At the edge of this site on an SH2 domain-containing protein from starfish (Asteroidea), an aspartate sat in a loop, facing an arginine and a lysine of the starting nanobody. All the structures and binding outcomes described here came from computation, and none was measured.

Target sequence: MAKEIPAWYFGKVTKDVAHERLAGTMSGTFLVRDNETSRGSYVISMNDNGMVVDYDIRKTGRTLKIRDRDFADLDALIGYYQKYPLDTITLDTPCSKEGMPSPPISPSWHK

Starting nanobody: QVQLQESGGGLVQPGGSLRLSCAASGTIVSSTDMGWYRQAPGKERELVASIRSNGKIAYAESVEGRFTISRDNVKNTLYLQMNSLKPEDTAMYYCRDRNTNSWGQGTQVTVSS

Predicted structure:
């Protein structure tokens, strides 16, 4: 059966919405959203010391690429950066989904 | 003004150990996000280890298990204990206060057989 949607996955949310939700959060608070223009690609948005920064995750063939590193899927990518710093800090805390609609039923990487 | 002064670098054989210190003034090391960075010749500066004001610690994968970051709030000093040193660890090492984007002058670590 389908896996639970990760707490950090927000699906189709715009850059502006993501940045608004992350404003005022603790450093290391993050979310993952669909890339607005590239299917199968994603964006990490994170509060880094009071500034919200975005990191593109590009689909390359059967893998996902960020910062010249390849991962088999989004779970592997996020798990790595929850342990090892993404530039400056780790991905610490999923942003709250309170008041947000659920992502689509099953992103392809969860099947 | 934030001032950071690194010390403890030097020449060491592979497998050896060094302890770097970063004495801070104008900031309190336990109240800010601090980190150790390094830059080898011809390479980009990279994060080695960080400790956040809330105490959360992170390491680059290349140094995990060999390096230990810590701080002494009485001495207002950040430390990097480096064990099992490899030639690849050769670099200039910098202390940084991330909240003020302040850097020290660096201390050279050279690991050579």
């Amino acid at each position: 059966m389908a896996k639970e949607i990760p707490a950090w996955y927000f699906g189709k949310v715009t850059k502006d919405v993501a940045h608004e939700r992350l404003a005022g959060t603790m450093s290391g608070t993050f979310l993952v959203r669909d890339n607005e223009t590239s299917r199968g690609s994603y964006v990490i948005s994170m509060n880094d010391n009071g500034m919200v920064v975005d990191y593109d995750i590009r689909k390359t063939g059967r893998t996902l690429k960020i910062r010249d590193r390849d991962f088999a899927d989004l779970d592997a990518l996020i798990g790595y950066y929850q342990k090892y710093p993404l530039d400056t800090i780790t991905l610490d805390t999923p942003c709250s989904k309170e008041g947000m609609p659920s992502p689509p039923i099953s992103p392809s990487w969860h099947k | 003004q934030v001032q950071l002064q690194e010390s403890g670098g030097g020449l060491v054989q592979p497998g050896g150990s060094l302890r770097l210190s970063c004495a801070a003034s104008g900031t309190i090391v336990s109240s800010t996000d601090m980190g150790w960075y390094r830059q080898a010749p011809g390479k980009e500066r990279e994060l080695v280890a960080s400790i956040r004001s809330n105490g959360k610690i992170a390491y680059a994968e290349s140094v995990e298990g060999r390096f230990t970051i810590s701080r002494d709030n009485v001495k207002n000093t950040l430390y990097l204990q480096m064990n099992s040193l490899k030639p690849e660890d050769t670099a200039m090492y910098y202390c940084r206060d991330r909240n003020t984007n302040s850097w020290g002058q660096g201390t050279q670590v050279t690991v050579s057989s």

Residues are numbered sequentially along each chain, without an antibody numbering scheme. That aspartate, target D92, formed salt bridges with binder R52 and K56 in CDR2, while binder R98 in CDR3 paired with target D48. Binder L47 lay against target P85 and T88, and A58 against P85. In the binder's framework, E61 met target Y80 and Y84, and E64 met Y84 and K83. This design was the first baseline.

## Round 1: position 59

Mutating Y to F at position 59 lowered predicted affinity. This CDR2 tyrosine had only grazed target Y84 and P85, yet without its hydroxyl the binder could not be placed reliably. Such faint contacts did not explain the loss.

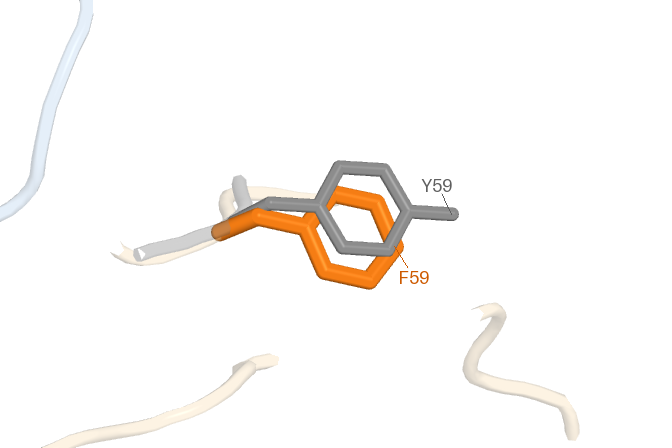
Y to F at binder position 59, with the old side chain gray and the new one orange; target residues, blue in close-ups, are too distant to be drawn here. In every panel, a dashed line is a polar contact in that particular model; the text goes by what most predictions agree on, which may be fewer bonds.

## Round 2: position 59

With Y to L at position 59, the design scored below the baseline. Leucine gave up both ring and hydroxyl, and the binding mode again became uncertain. Hydrophobic character alone was apparently no substitute for tyrosine.

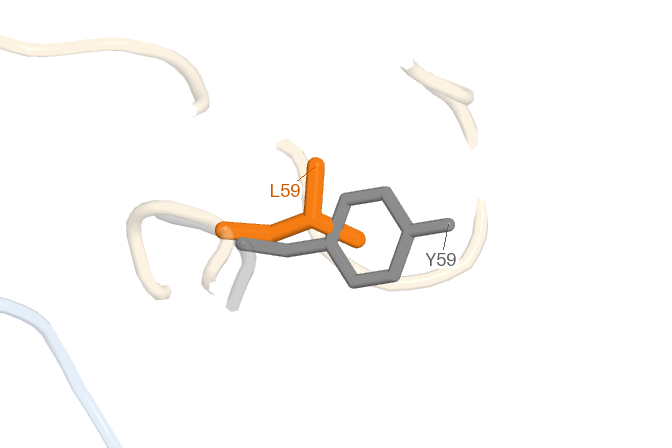
Y to L at binder position 59, with no target residue near enough to draw.

## Round 3: position 52

R to S at position 52 made the nanobody less likely to bind, by the model. Besides pairing with target D92, the arginine had hydrogen-bonded to the backbone of S27 and rested against S27 and I89. Serine lacks both the charge and the reach, probably the reason no dependable complex emerged.

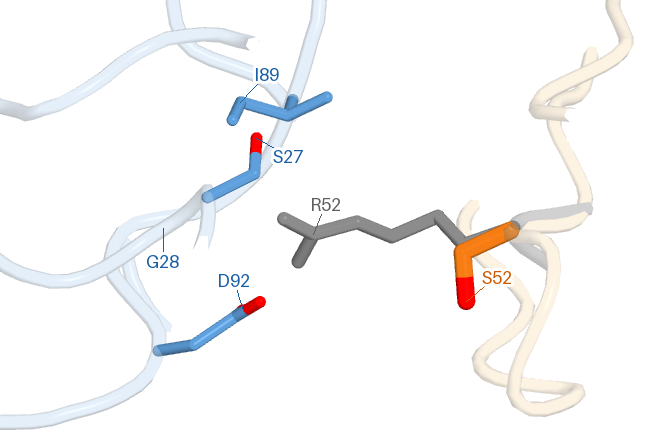
R to S at binder position 52, overlaid on the earlier pose, with target S27, G28, I89 and D92.

## Round 4: position 50

The modelled interface deteriorated with S to L at position 50. The CDR2 serine had just brushed target T88, and the leucine variant had no well-defined placement. A branched, nonpolar side chain may have fitted poorly beside the threonine.

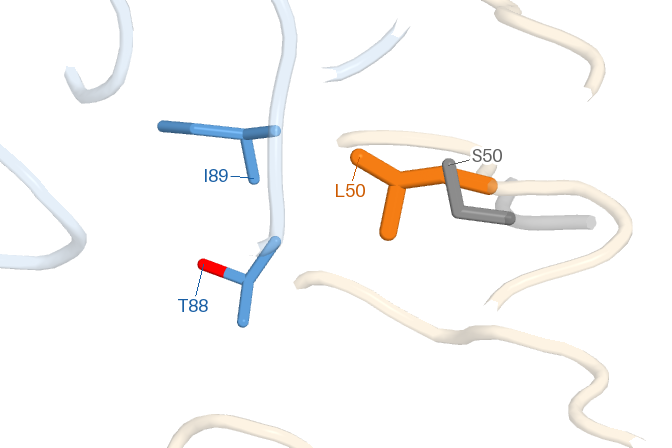
S to L at binder position 50, beside target T88 and I89.

## Round 5: position 52

R to V at position 52 scored below the baseline, leaving the binder's orientation unresolved. Valine might in principle suit target I89, but it is short and offers no polar group to D92 or the S27 backbone.

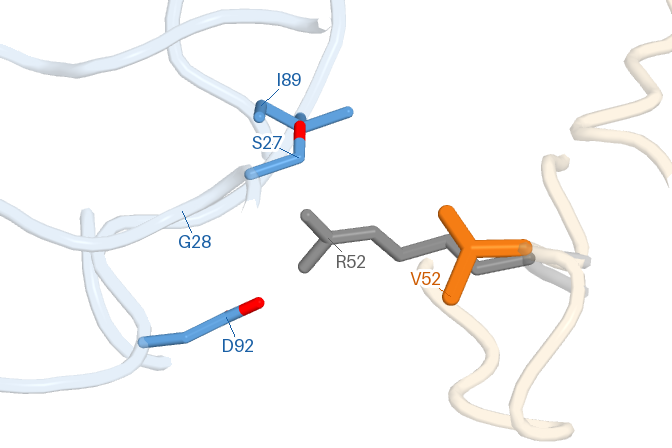
R to V at binder position 52, overlaid on the earlier pose, with target S27, G28, I89 and D92.

## Round 6: position 52

Predicted affinity was lower with R to N at position 52. Asparagine can donate hydrogen bonds, but it is neutral and shorter than arginine, and no trustworthy pose resulted. Polarity alone seemed insufficient opposite target D92.

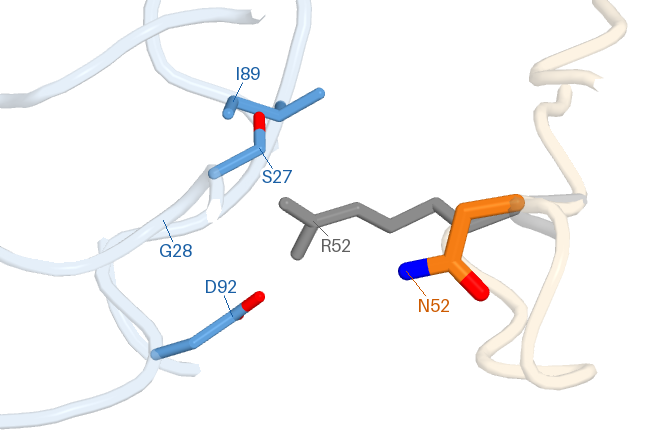
R to N at binder position 52, overlaid on the earlier pose, with target S27, G28, I89 and D92.

## Round 7: position 32

T to S at position 32 scored far above the baseline and replaced it. Neither side chain at this CDR1 position kept a steady contact with the target, and the salt bridge from binder E64 to target K83 was lost, so the contacts did not account for the gain. Removing a methyl group may have let the loop settle differently.

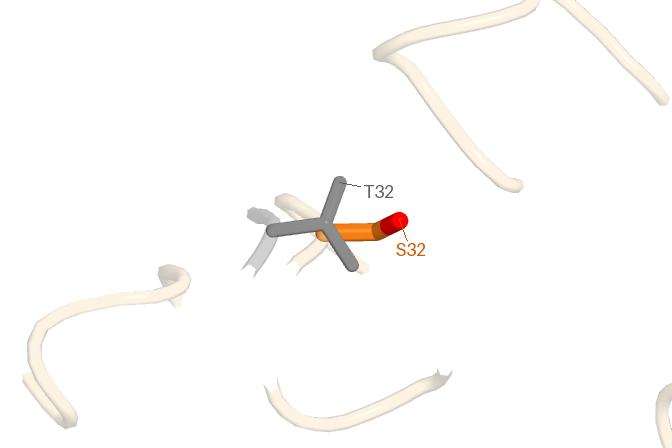
T to S at binder position 32, with no target residue near enough to draw.

## Round 8: position 52

R to K at position 52 gave far lower predicted affinity than the new baseline. The arginine there still paired with target D92, whereas the lysine variant found no reliable pose despite keeping the charge. Arginine's longer reach and flat guanidinium group, which can engage both oxygens of a carboxylate, may have mattered.

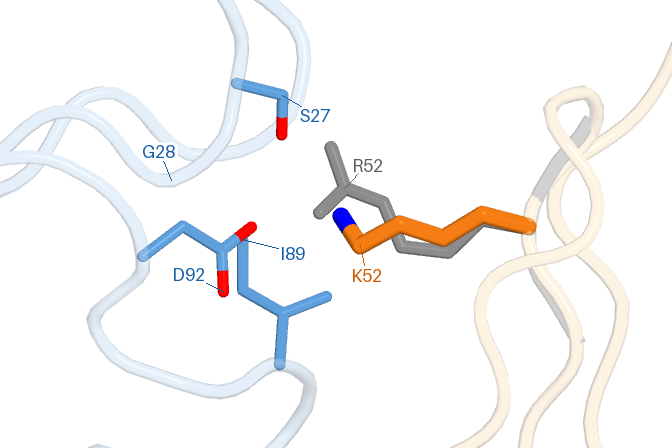
R to K at binder position 52, overlaid on the earlier pose, with target S27, G28, I89 and D92.

## Round 9: position 50

The modelled interface improved with S to N at position 50, and this mutation joined S32 in the baseline. Where serine had skimmed target T88, asparagine lightly reached I89 as well. Elsewhere, binder L47 gained contact with target D87, and binder N99 formed a hydrogen bond to target N49. The benefit may therefore have come from a subtle reseating of the binder.

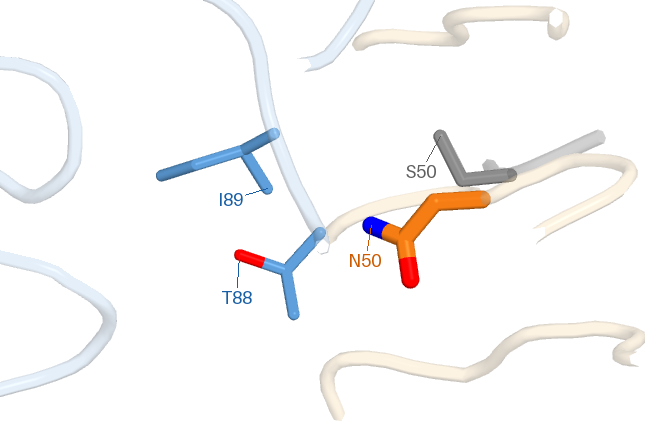
S to N at binder position 50, beside target T88 and I89.

## Round 10: position 52

R to F at position 52 left the design far less likely to bind, by the model. In this baseline, the arginine lay against target I89, hydrogen-bonded to T90 and paired with D92. A phenyl ring supplies bulk but neither polar interaction, which plausibly explained why the complex became ill-defined.

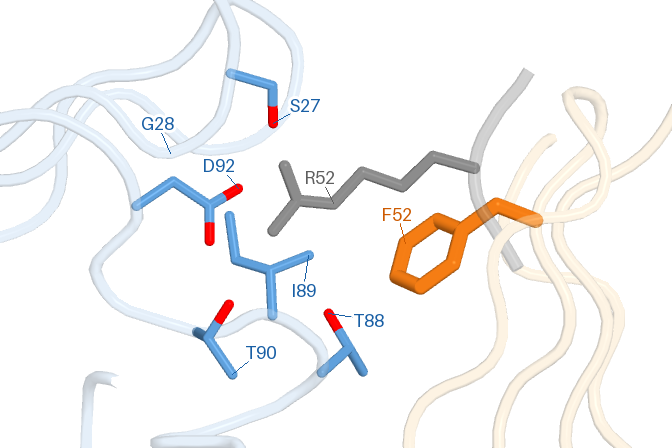
R to F at binder position 52, with target S27, G28, T88, I89, T90 and D92.

## Round 11: position 59

Y to F at position 59, now alongside S32 and N50, scored below the baseline. This time the complex held, with phenylalanine grazing target Y84 and P85 as tyrosine had. Hydrogen bonds even appeared from binder N50 to the target T88 backbone and from binder R52 to target S27. The contacts again left the preference for tyrosine unexplained.

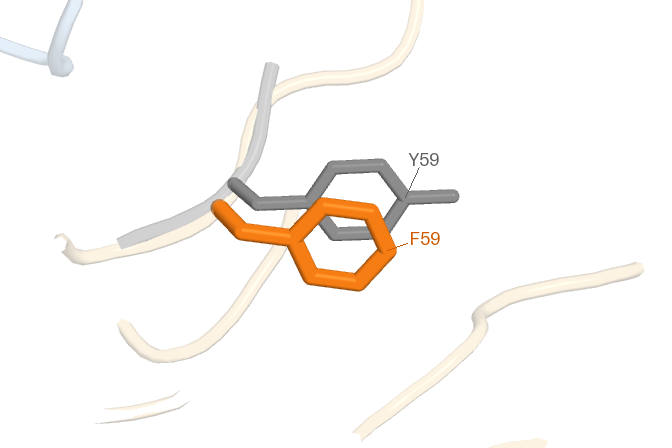
Y to F at binder position 59, with no target residue near enough to draw.

## Round 12: position 98

With R to S at position 98, predicted affinity fell sharply. The CDR3 arginine had formed a salt bridge with target D48 while leaning on T88. A small, neutral serine could hardly do either, and the binder's placement became doubtful.

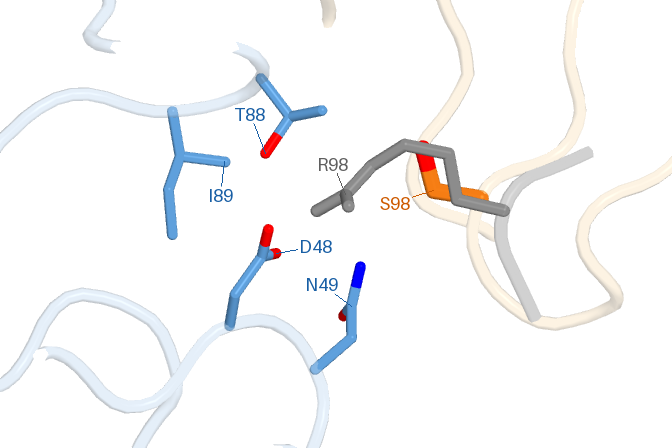
R to S at binder position 98, with target D48, N49, T88 and I89.

## Round 13: position 50

The modelled interface deteriorated greatly with N to T at position 50. Threonine still brushed target T88 but no longer I89, and binder L47 lost its contact with target D87. Taken with the serine and leucine results, this suggested that the spot suited a polar side chain with asparagine's reach and shape.

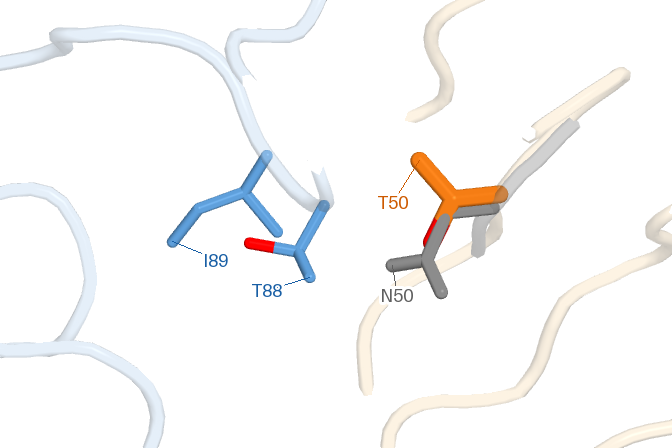
N to T at binder position 50, beside target T88 and I89.

## Round 14: position 98

R to L at position 98 scored far below the baseline, with no convincing binding mode. Leucine could mimic part of arginine's hydrocarbon stem near target T88, but like serine it could not pair with D48. The missing salt bridge was the likeliest common cause.

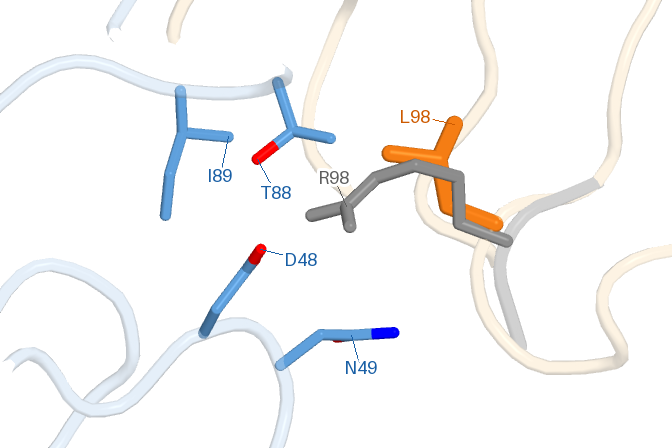
R to L at binder position 98, overlaid on the earlier pose, with target D48, N49, T88 and I89.

## Round 15: position 33

D to L at position 33 made binding much less likely, by the model. The CDR1 aspartate had rested against target N49, and the similarly shaped leucine left the pose uncertain. A hydrophobic group may have been unwelcome beside that amide, although a role for the aspartate within the binder was also possible.

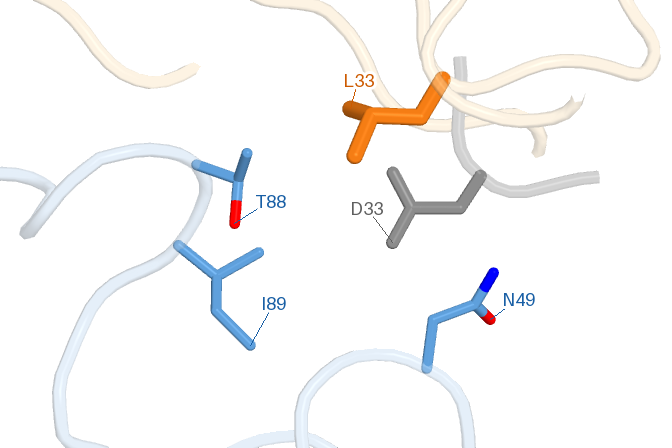
D to L at binder position 33, with target N49, T88 and I89.

## Round 16: position 58

Predicted affinity was lower with A to D at position 58. The aspartate kept alanine's contact with target P85, and binder K56 gained a hydrogen bond to target T90. Placing a carboxylate against a nonpolar proline ring may have cost more in lost hydration than the new bond returned.

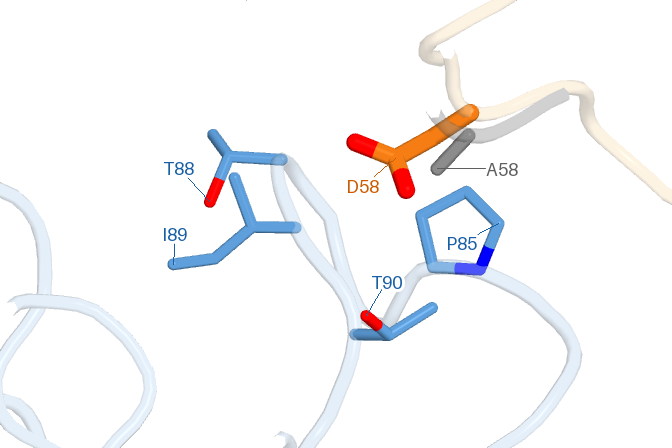
A to D at binder position 58, with target P85, T88, I89 and T90.

## What the predictions favored

The best design was the baseline set in round 9, carrying T to S at position 32 and S to N at position 50. It scored far above the starting nanobody, and its interface was predicted with confidence.

Final nanobody: QVQLQESGGGLVQPGGSLRLSCAASGTIVSSSDMGWYRQAPGKERELVANIRSNGKIAYAESVEGRFTISRDNVKNTLYLQMNSLKPEDTAMYYCRDRNTNSWGQGTQVTVSS

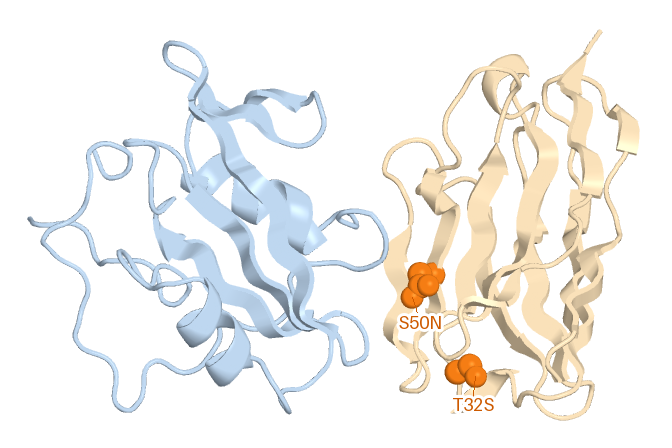
The whole final complex, with the target pale blue, the binder pale orange and the side chains that differ from the start as orange spheres.

The predictions favored arginine at binder positions 52 and 98, opposite target D92 and D48. Every replacement tried at either position scored lower, including lysine at 52. Between these salt bridges, the target loop from P85 to T90 suited a small nonpolar residue at binder position 58 and asparagine at 50. Aspartate at 33 was preferred to leucine beside target N49, while serine at 32 and tyrosine at 59 were favored for reasons the contacts did not reveal.

Other binder contacts were modelled but never tested by mutation: L47 with target P85, D87 and T88, K56 with D92, E61 with R69, Y80 and Y84, E64 with Y84, and N99 with N49. On this evidence, the changes to avoid were giving up either arginine, putting leucine at 33, 50 or 59, using threonine at 32 or 50, removing the hydroxyl at 59, and setting a negative charge against target P85.